Substitutions in an antibody Fv modelled against an SCP-2 family sterol carrier protein

The target is an SCP-2 family sterol carrier protein from an Oceanospirillaceae bacterium: MAVADIMSRLAGAFNADAADDLEATFQFKIDGDDDFYISIADENCTAAVGEHDDPDITMIMDVDTLTAIVSGELDGMQAFMTGRLQAEGDVMLGTRIGQLFDLD

The starting Fv follows, with each chain numbered sequentially (H: marks heavy-chain residues, L: light-chain residues, and target residues have no prefix): VH: QVQLVQSGAEVKKPGASVKVSCKASGYTITRHSINWVRQATGQGLEWMGWMFPKRGRSGYAQKFQGRVTMTRNTSISTAYMELSSLRSEDTAVYYCARLTPLDRRGGTSVLDVWGQGTTVTVSS VL: QSVLTQPPSVSAAPGQKVTISCSGSSSKLEDNLFYWYQQLPGTAPKLLIYSNNQRPSGIPDRFSGSKSGTSATLGITGLQTGDEADYYCGTWYYDDDLQLVFGGGTKLTVL

In silico complex, binder last:
């Protein structure tokens, strides 16, 4: 699954009710494909290819790991604890991804 | 060189509060969370929580919820941990530590750099 | 009910080999990455092993790590008196919240 398709799926799965007043940028750094980021503000979600100037969390993984998370095959917390996903910045913000996006 | 330098030892009475500082150098503190870990004399390491300096967002271990506050002043690259309603059981060395991924070979994030520790003694 | 259990102490003579165990109490830990910290007397913990078996720069190869199931092992060969320290295993643990958990620590005495 290419990053562009994954970005579209994440944006389409966004759960605005779970966002409340969250303002955060999630940077995805993907080995073997494009980097992208997702910005959440005002209960809205936008996605863009590239690197954000000042993300809240940066998540580092290969494309297979990203695909497994988006498909619901792999839990993002399990990916972090097992080392398939590395994170820096507001690492605990990653625990909210399952609430923010309806992926299964 | 990445370094975390903590404030000096404190002696406090029961019921008081203590605020420990952790000054970072050699990296951009808004890019990494700071974790706080304490160690009572002759005891093991006990994780207290984390704080992300950019937003000031924090999460505390349940044991400390309601008594601990973790804050920062990004303009001077400094994180703080304040523990209130001190008891003798809070006598410990308090450490700050930076969380970061070490490399891109599939490892996960670790506490790679630790402050030197701050001894807090709670006695009457 | 500790998540990670370590023996309280181990000892061996200079030049010998020692292992320090770290037993996980939950099957949730089966695929988790484990870390080891060395704490020399009067100093802060120092990262010794990450991701089960990787050494940070500056850690000599006589320190090694391994994992089998929910248990991790630190190995130290060619023991030196300067290795006398407390050793802690650690891992990320998710139950209702993501948290960093440590074993109780193992005091290594070099006799």
């Amino acid at each position: 699954m290419a990053v562009a398709d994954i970005m579209s799926r994440l944006a389409g799965a966004f759960n605005a009710d779970a966002a409340d007043d969250l303002e955060a940028t999630f940077q995805f750094k993907i080995d073997g494909d494009d980097d992208f980021y997702i910005s959440i503000a005002d209960e809205n979600c936008t996605a863009a290819v590239g690197e954000h100037d000042d993300p809240d969390i940066t998540m580092i993984m290969d494309v297979d790991t990203l695909t497994a998370i988006v498909s619901g095959e792999l839990d993002g917390m399990q990916a972090f604890m097992t080392g398939r996903l590395q994170a820096e910045g507001d690492v605990m913000l990653g625990t909210r991804i399952g609430q923010l996006f309806d992926l299964d | 060189q990445v370094q975390l330098v903590q404030s000096g030892a404190e002696v406090k009475k029961p019921g008081a509060s203590v605020k420990v500082s952790c000054k970072a150098s050699g990296y951009t503190i808004t890019r990494h969370s700071i974790n706080w870990v304490r160690q009572a004399t002759g005891q093991g390491l006990e994780w207290m929580g984390w704080m992300f300096p950019k937003r000031g967002r924090s999460g505390y271990a349940q044991k400390f919820q309601g008594r601990v506050t973790m804050t920062r002043n990004t303009s001077i690259s400094t994180a703080y941990m304040e523990l209130s309603s001190l008891r003798s059981e809070d006598t410990a060395v308090y450490y700050c530590a930076r969380l970061t991924p070490l490399d891109r070979r599939g490892g996960t994030s670790v506490l790679d750099v630790w402050g030197q520790g701050t001894t807090v003694t709670v006695s009457s | 009910q500790s998540v990670l259990t370590q023996p309280p102490s181990v000892s061996a003579a200079p030049g010998q080999k020692v292992t320090i165990s770290c037993s996980g109490s939950s099957s949730k830990l089966e695929d988790n990455l484990f870390y080891w910290y060395q704490q020399l007397p009067g100093t802060a913990p120092k990262l010794l092993i990450y991701s089960n078996n990787q050494r940070p720069s500056g850690i000599p190869d006589r320190f090694s790590g391994s994992k089998s199931g929910t248990s991790a092992t630190l190995g130290i060969t060619g023991l030196q008196t300067g290795d006398e320290a407390d050793y802690y295993c650690g891992t990320w643990y998710y139950d209702d919240d993501l948290q960093l958990v440590f074993g109780g620590g193992t005091k290594l005495t070099v006799l």

All structures and outcomes described here are computed predictions that no measurement has verified.

If we change H:phenylalanine 52 to lysine, we see much looser predicted binding than in the starting design. The ring lies against target Asp56, Gly89 and Asp90. Lysine still meets the latter two and hydrogen-bonds to the Asp56 backbone, but H:Leu99 loses Val91. Despite the acidic surroundings, a flat ring seems to fit better than a flexible cation.

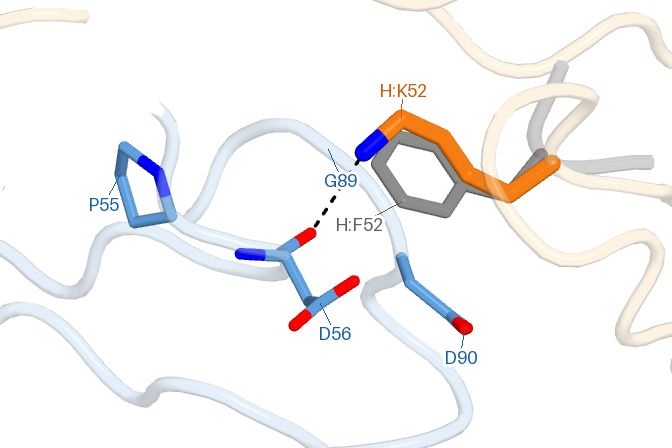
H:phenylalanine 52 to lysine, with the old side chain gray, the new one orange, and target Pro55, Asp56, Gly89 and Asp90 blue. Here and below, any dashes link polar atoms that lie close in one sampled model; the text goes by what most predictions agree on, which may be fewer bonds.

The next step pairs H:lysine 54 to glutamate with L:tryptophan 92 to phenylalanine, and modelled binding is weaker than at the start. H:Lys54 forms salt bridges with Asp54 and Asp56, whereas glutamate puts a negative charge beside Asp54. The smaller light-chain ring keeps Phe80 and adds Met81, so charge reversal is the likelier cause, though it is not tested alone.

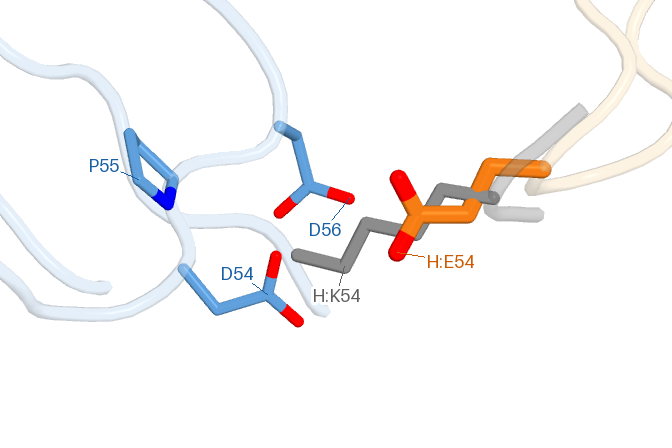
H:lysine 54 to glutamate, beside target Asp54, Pro55 and Asp56.

For H:arginine 31 to lysine with H:arginine 105 to serine, the takeaway is that predicted binding improves. H:Lys31 trades a backbone hydrogen bond with Gly89 for a salt bridge with Asp54, while neither residue at H:105 has a lasting target contact. The new charge pair may explain the gain, but the substitutions are not separated. Both are carried forward.

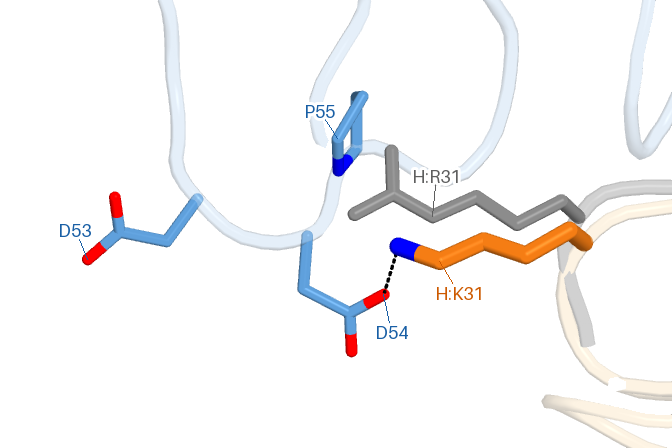
H:arginine 31 to lysine, beside target Asp53, Asp54 and Pro55.

If we introduce H:glycine 59 to asparagine and L:leucine 98 to histidine, expected binding is much looser than in the best design so far. L:Leu98 rests against Met77, Phe80 and Thr95, while H:Gly59 has no regular target partner. The variant cannot be placed reliably, so its contacts are unknown. A polar ring may suit this greasy patch poorly, or the loop may need its glycine.

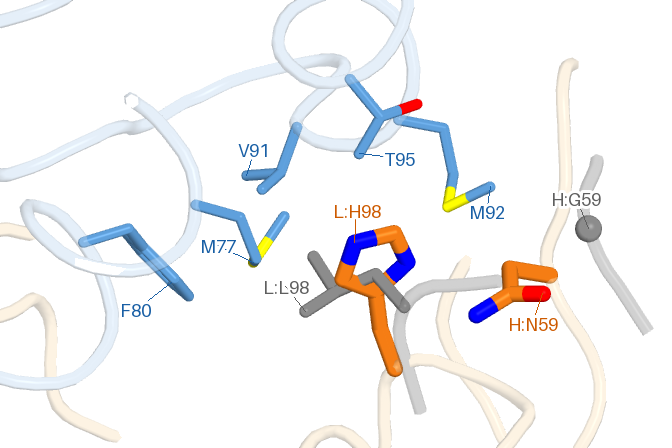
L:leucine 98 to histidine and H:glycine 59 to asparagine, with target Met77, Phe80, Val91, Met92 and Thr95.

The variant assessed next changes H:arginine 55 to glutamine, and its computed binding is weaker. A salt bridge and packing with Asp56 give way to a hydrogen bond. Elsewhere, H:Ser33 loses its bond to Gly89 and H:Thr108 leaves Met81. A neutral amide appears to be an incomplete replacement for the positive charge.

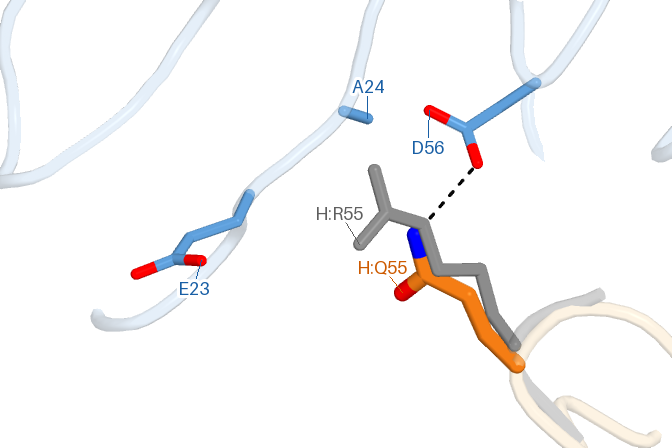
H:arginine 55 to glutamine, near target Glu23, Ala24 and Asp56.

For H:arginine 55 to histidine with L:asparagine 32 to alanine, predicted binding deteriorates. Like glutamine, the mostly neutral histidine offers Asp56 a hydrogen bond in place of a salt bridge. Alanine only grazes Met81, against which asparagine packed, and L:Tyr94 also loses that methionine. Either substitution could contribute.

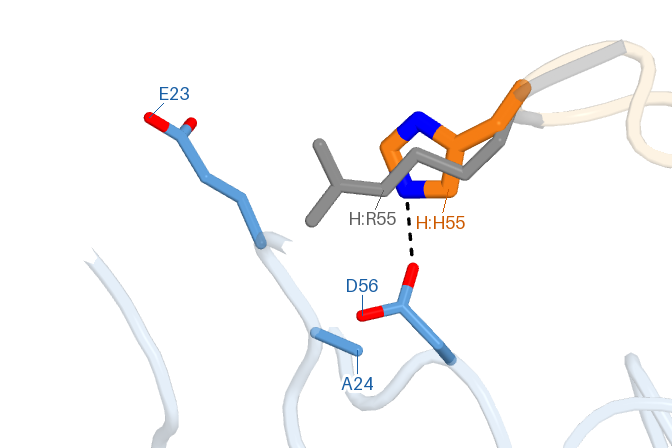
H:arginine 55 to histidine, near target Glu23, Ala24 and Asp56.

If we change H:serine 33 to tyrosine, we see far looser modelled binding. Serine hydrogen-bonds to the Gly89 backbone, and the tyrosine variant yields no dependable arrangement of the complex. Its long ring may not fit among the existing neighbours, though there are no contacts to confirm this.

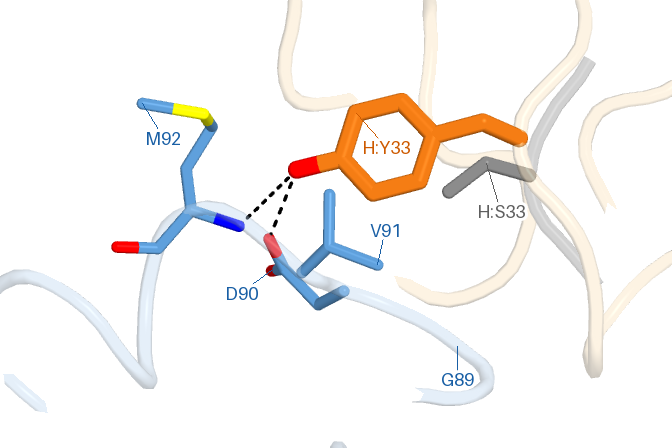
H:serine 33 to tyrosine, with target Gly89, Asp90, Val91 and Met92.

The next step combines H:glycine 106 to histidine with L:leucine 100 to isoleucine, and predicted binding is stronger than that of the best design so far. Glycine skims Gly83 and Gln86, histidine skims only Gln86, and L:100 has no persistent target contact either way. Direct contacts therefore do not explain the gain. It may be indirect, since H:Trp50 now meets Asp90 and H:Arg104 gains a backbone hydrogen bond to Gln86. Both substitutions are kept.

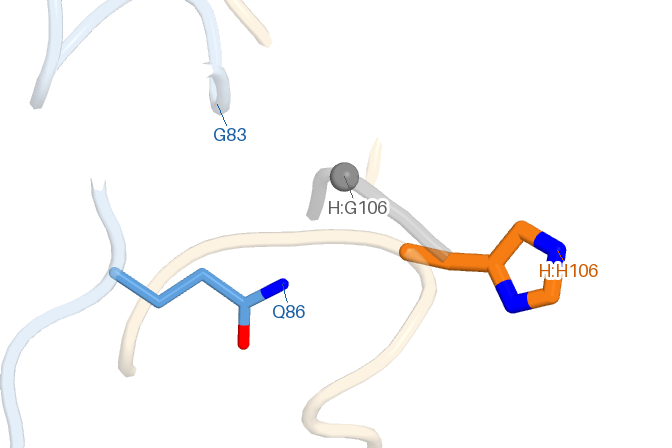
H:glycine 106 to histidine, near target Gly83 and Gln86.

For H:arginine 57 to histidine with H:arginine 104 to asparagine, the result is that computed binding declines. H:Arg57 forms salt bridges with Asp56 and Asp90 and touches Leu93, whereas histidine only hydrogen-bonds to Asp90. H:Asn104 removes a positive charge near Lys29 but retains only faint contact with Ile60 and Gln86. The lost salt bridges are a plausible cause.

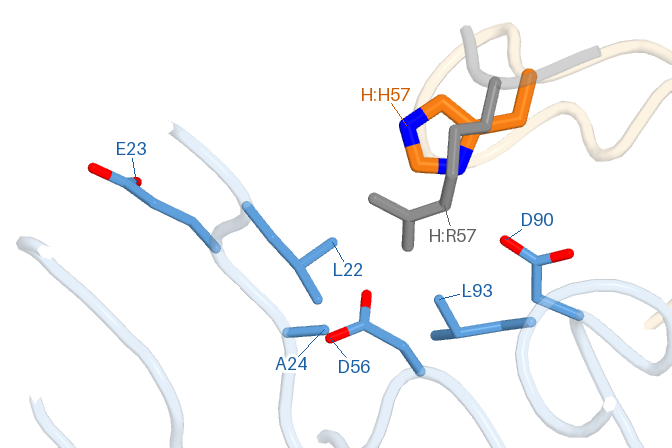
H:arginine 57 to histidine, with target Glu23, Asp56, Asp90 and Leu93.

If we introduce H:lysine 31 to arginine and L:leucine 98 to isoleucine, we see looser predicted binding. Arginine keeps the charge but not the Asp54 salt bridge, and isoleucine contacts Met77 instead of Met92. H:Trp47 and L:Trp92 also lose Met92, and H:Arg57 loses its bridge to Asp56. Shape thus seems to matter at one or both sites, even with the chemistry conserved.

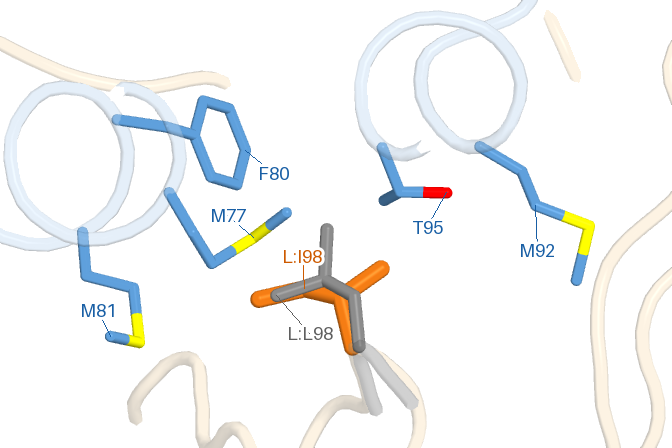
L:leucine 98 to isoleucine, among target Met77, Phe80, Met81, Met92 and Thr95.

The variant with H:lysine 31 to threonine and H:phenylalanine 52 to arginine is assessed next, and its modelled binding is far weaker. Threonine gives up the Asp54 salt bridge, and L:Leu98 loses Met81. Arginine keeps the ring's partners and, like lysine earlier, bonds to the Asp56 backbone. This again suggests that a cation replaces H:Phe52 poorly, although threonine may share the cost.

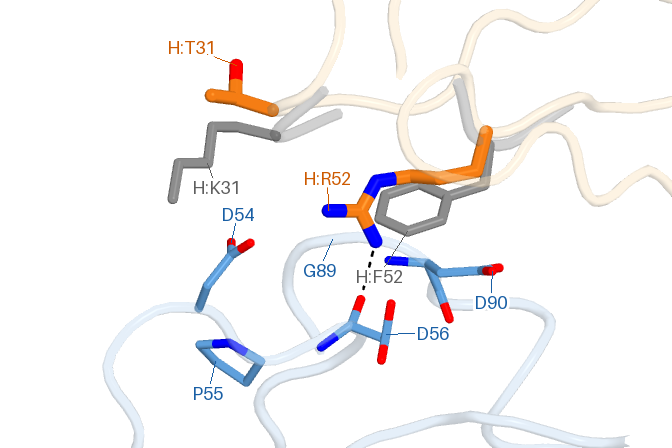
H:phenylalanine 52 to arginine and H:lysine 31 to threonine, with target Asp54, Asp56, Gly89 and Asp90.

For H:proline 101 to leucine, the takeaway is that expected binding improves. In this third heavy-chain binding loop, proline contacts Glu88, while leucine spans both Gln86 and Glu88. The longer nonpolar side chain probably covers more of the target strand, outweighing the contacts lost between H:Trp50 and Asp90 and between L:Leu33 and Gly83. The substitution is carried forward.

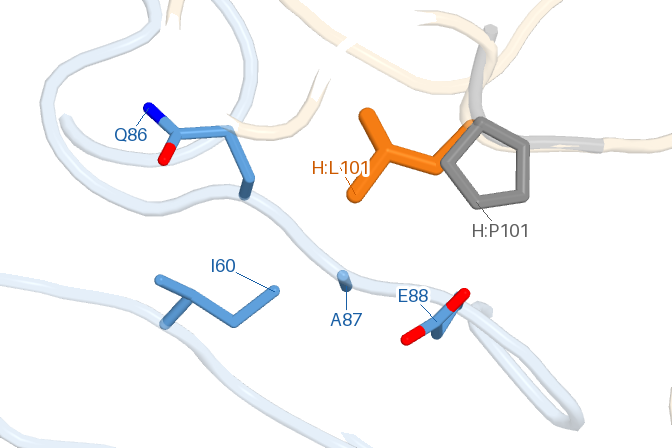
H:proline 101 to leucine, with target Ile60, Gln86, Ala87 and Glu88.

If we combine H:arginine 57 to histidine with L:tryptophan 92 to isoleucine, predicted binding loosens. Histidine again replaces the salt bridges with a hydrogen bond to Asp90. Tryptophan covers Phe80, Met81 and Met92, but isoleucine reaches only Phe80. H:Trp47, H:Phe52 and H:Arg55 also lose contacts, so both charge pairing and nonpolar packing appear to suffer.

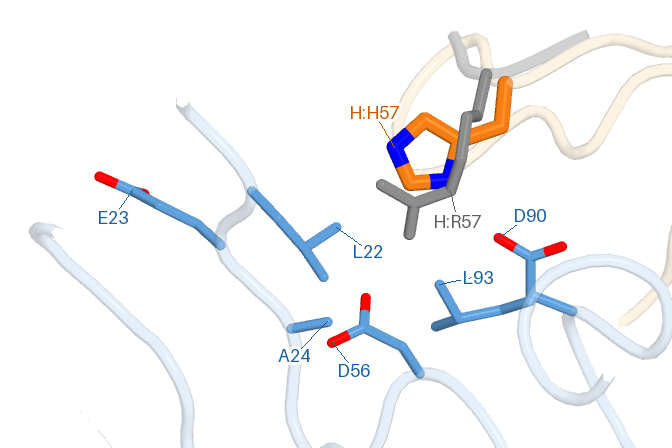
H:arginine 57 to histidine, near target Leu22, Glu23, Asp56, Asp90 and Leu93.

The next step joins H:arginine 104 to asparagine with L:asparagine 32 to tyrosine, and computed binding is on par with the best design so far. H:Asn104 gives up a Glu88 salt bridge and packing against Lys29 and Ile60, but also removes the like charge near Lys29, so these effects may cancel. L:Tyr32 contacts Met81 as asparagine did. Neither substitution is kept.

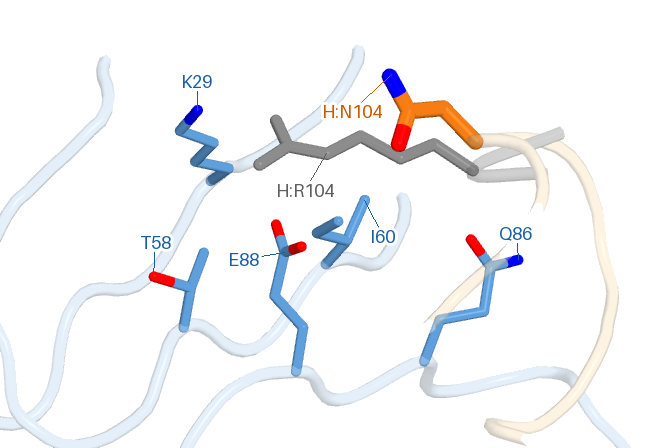
H:arginine 104 to asparagine, with target Lys29, Ile60, Gln86 and Glu88.

For H:serine 33 to histidine with H:tryptophan 50 to phenylalanine, predicted binding holds steady. Serine by now only brushes Gly89, whereas histidine lies against Asp90, Val91 and Met92 and hydrogen-bonds to Asp90 and the Val91 backbone. H:Phe50 retains Met92 and may leave room that H:Tyr33 lacked. However, H:Phe52 loses Asp56 and H:Arg55 loses Glu23, perhaps offsetting the gains. The pair is not adopted.

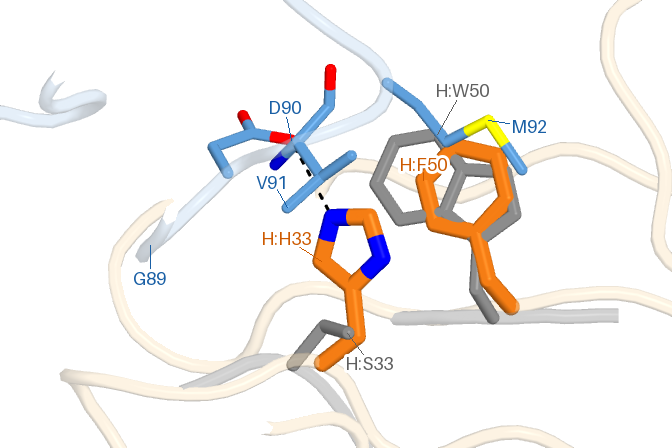
H:serine 33 to histidine and H:tryptophan 50 to phenylalanine, with target Gly89, Asp90, Val91 and Met92.

If we change H:serine 109 to tryptophan, we see much looser modelled binding. A hydrogen bond to the Ala87 backbone is replaced by packing against Phe80, Leu85, Gln86 and Ala87. Meanwhile H:Lys31 loses Asp54, H:Trp47 loses Met92 and H:Phe52 loses Asp56, suggesting that the bulky ring pushes other parts of the interface apart.

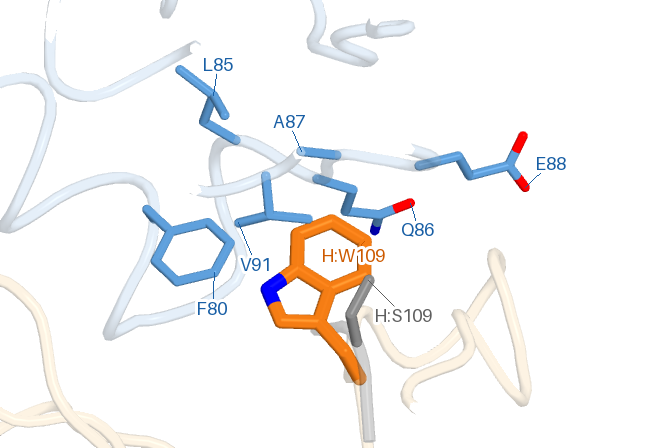
H:serine 109 to tryptophan, with target Phe80, Leu85, Gln86 and Ala87.

The best design overall carries H:Lys31, H:Leu101, H:Ser105, H:His106 and L:Ile100, and is predicted to bind far more strongly than the start: VH: QVQLVQSGAEVKKPGASVKVSCKASGYTITKHSINWVRQATGQGLEWMGWMFPKRGRSGYAQKFQGRVTMTRNTSISTAYMELSSLRSEDTAVYYCARLTLLDRSHGTSVLDVWGQGTTVTVSS VL: QSVLTQPPSVSAAPGQKVTISCSGSSSKLEDNLFYWYQQLPGTAPKLLIYSNNQRPSGIPDRFSGSKSGTSATLGITGLQTGDEADYYCGTWYYDDDLQIVFGGGTKLTVL

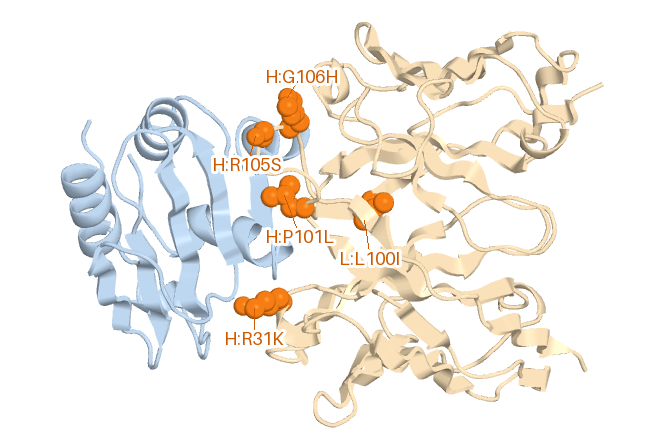
The final complex, with the target pale blue, the binder pale orange, and side chains that differ from the start as orange spheres.

The predictions favor positive side chains facing the target's acidic loops: lysines at H:31 and H:54 for Asp54, and arginines at H:55 and H:57, which between them pair with Glu23, Asp56 and Asp90. Amid these charges, H:52 does best as phenylalanine. Along the strand from Gln86 to Glu88, the preference is for leucine at H:101 and a small hydrogen-bonding serine at H:109. The helical patch of Met77, Phe80, Met81 and Met92 is covered by aromatic and nonpolar residues, chiefly L:Trp92, L:Tyr94, L:Leu98, H:Trp47 and H:Trp50.

The predictions disfavor cations at H:52, neutral residues at H:55, tyrosine alone at H:33 and tryptophan at H:109. On the weaker evidence of paired substitutions, they also argue against glutamate at H:54, histidine at H:57, and replacing L:Trp92 or L:Leu98. Added contacts appear most useful when they leave the salt bridges to the acidic loops intact.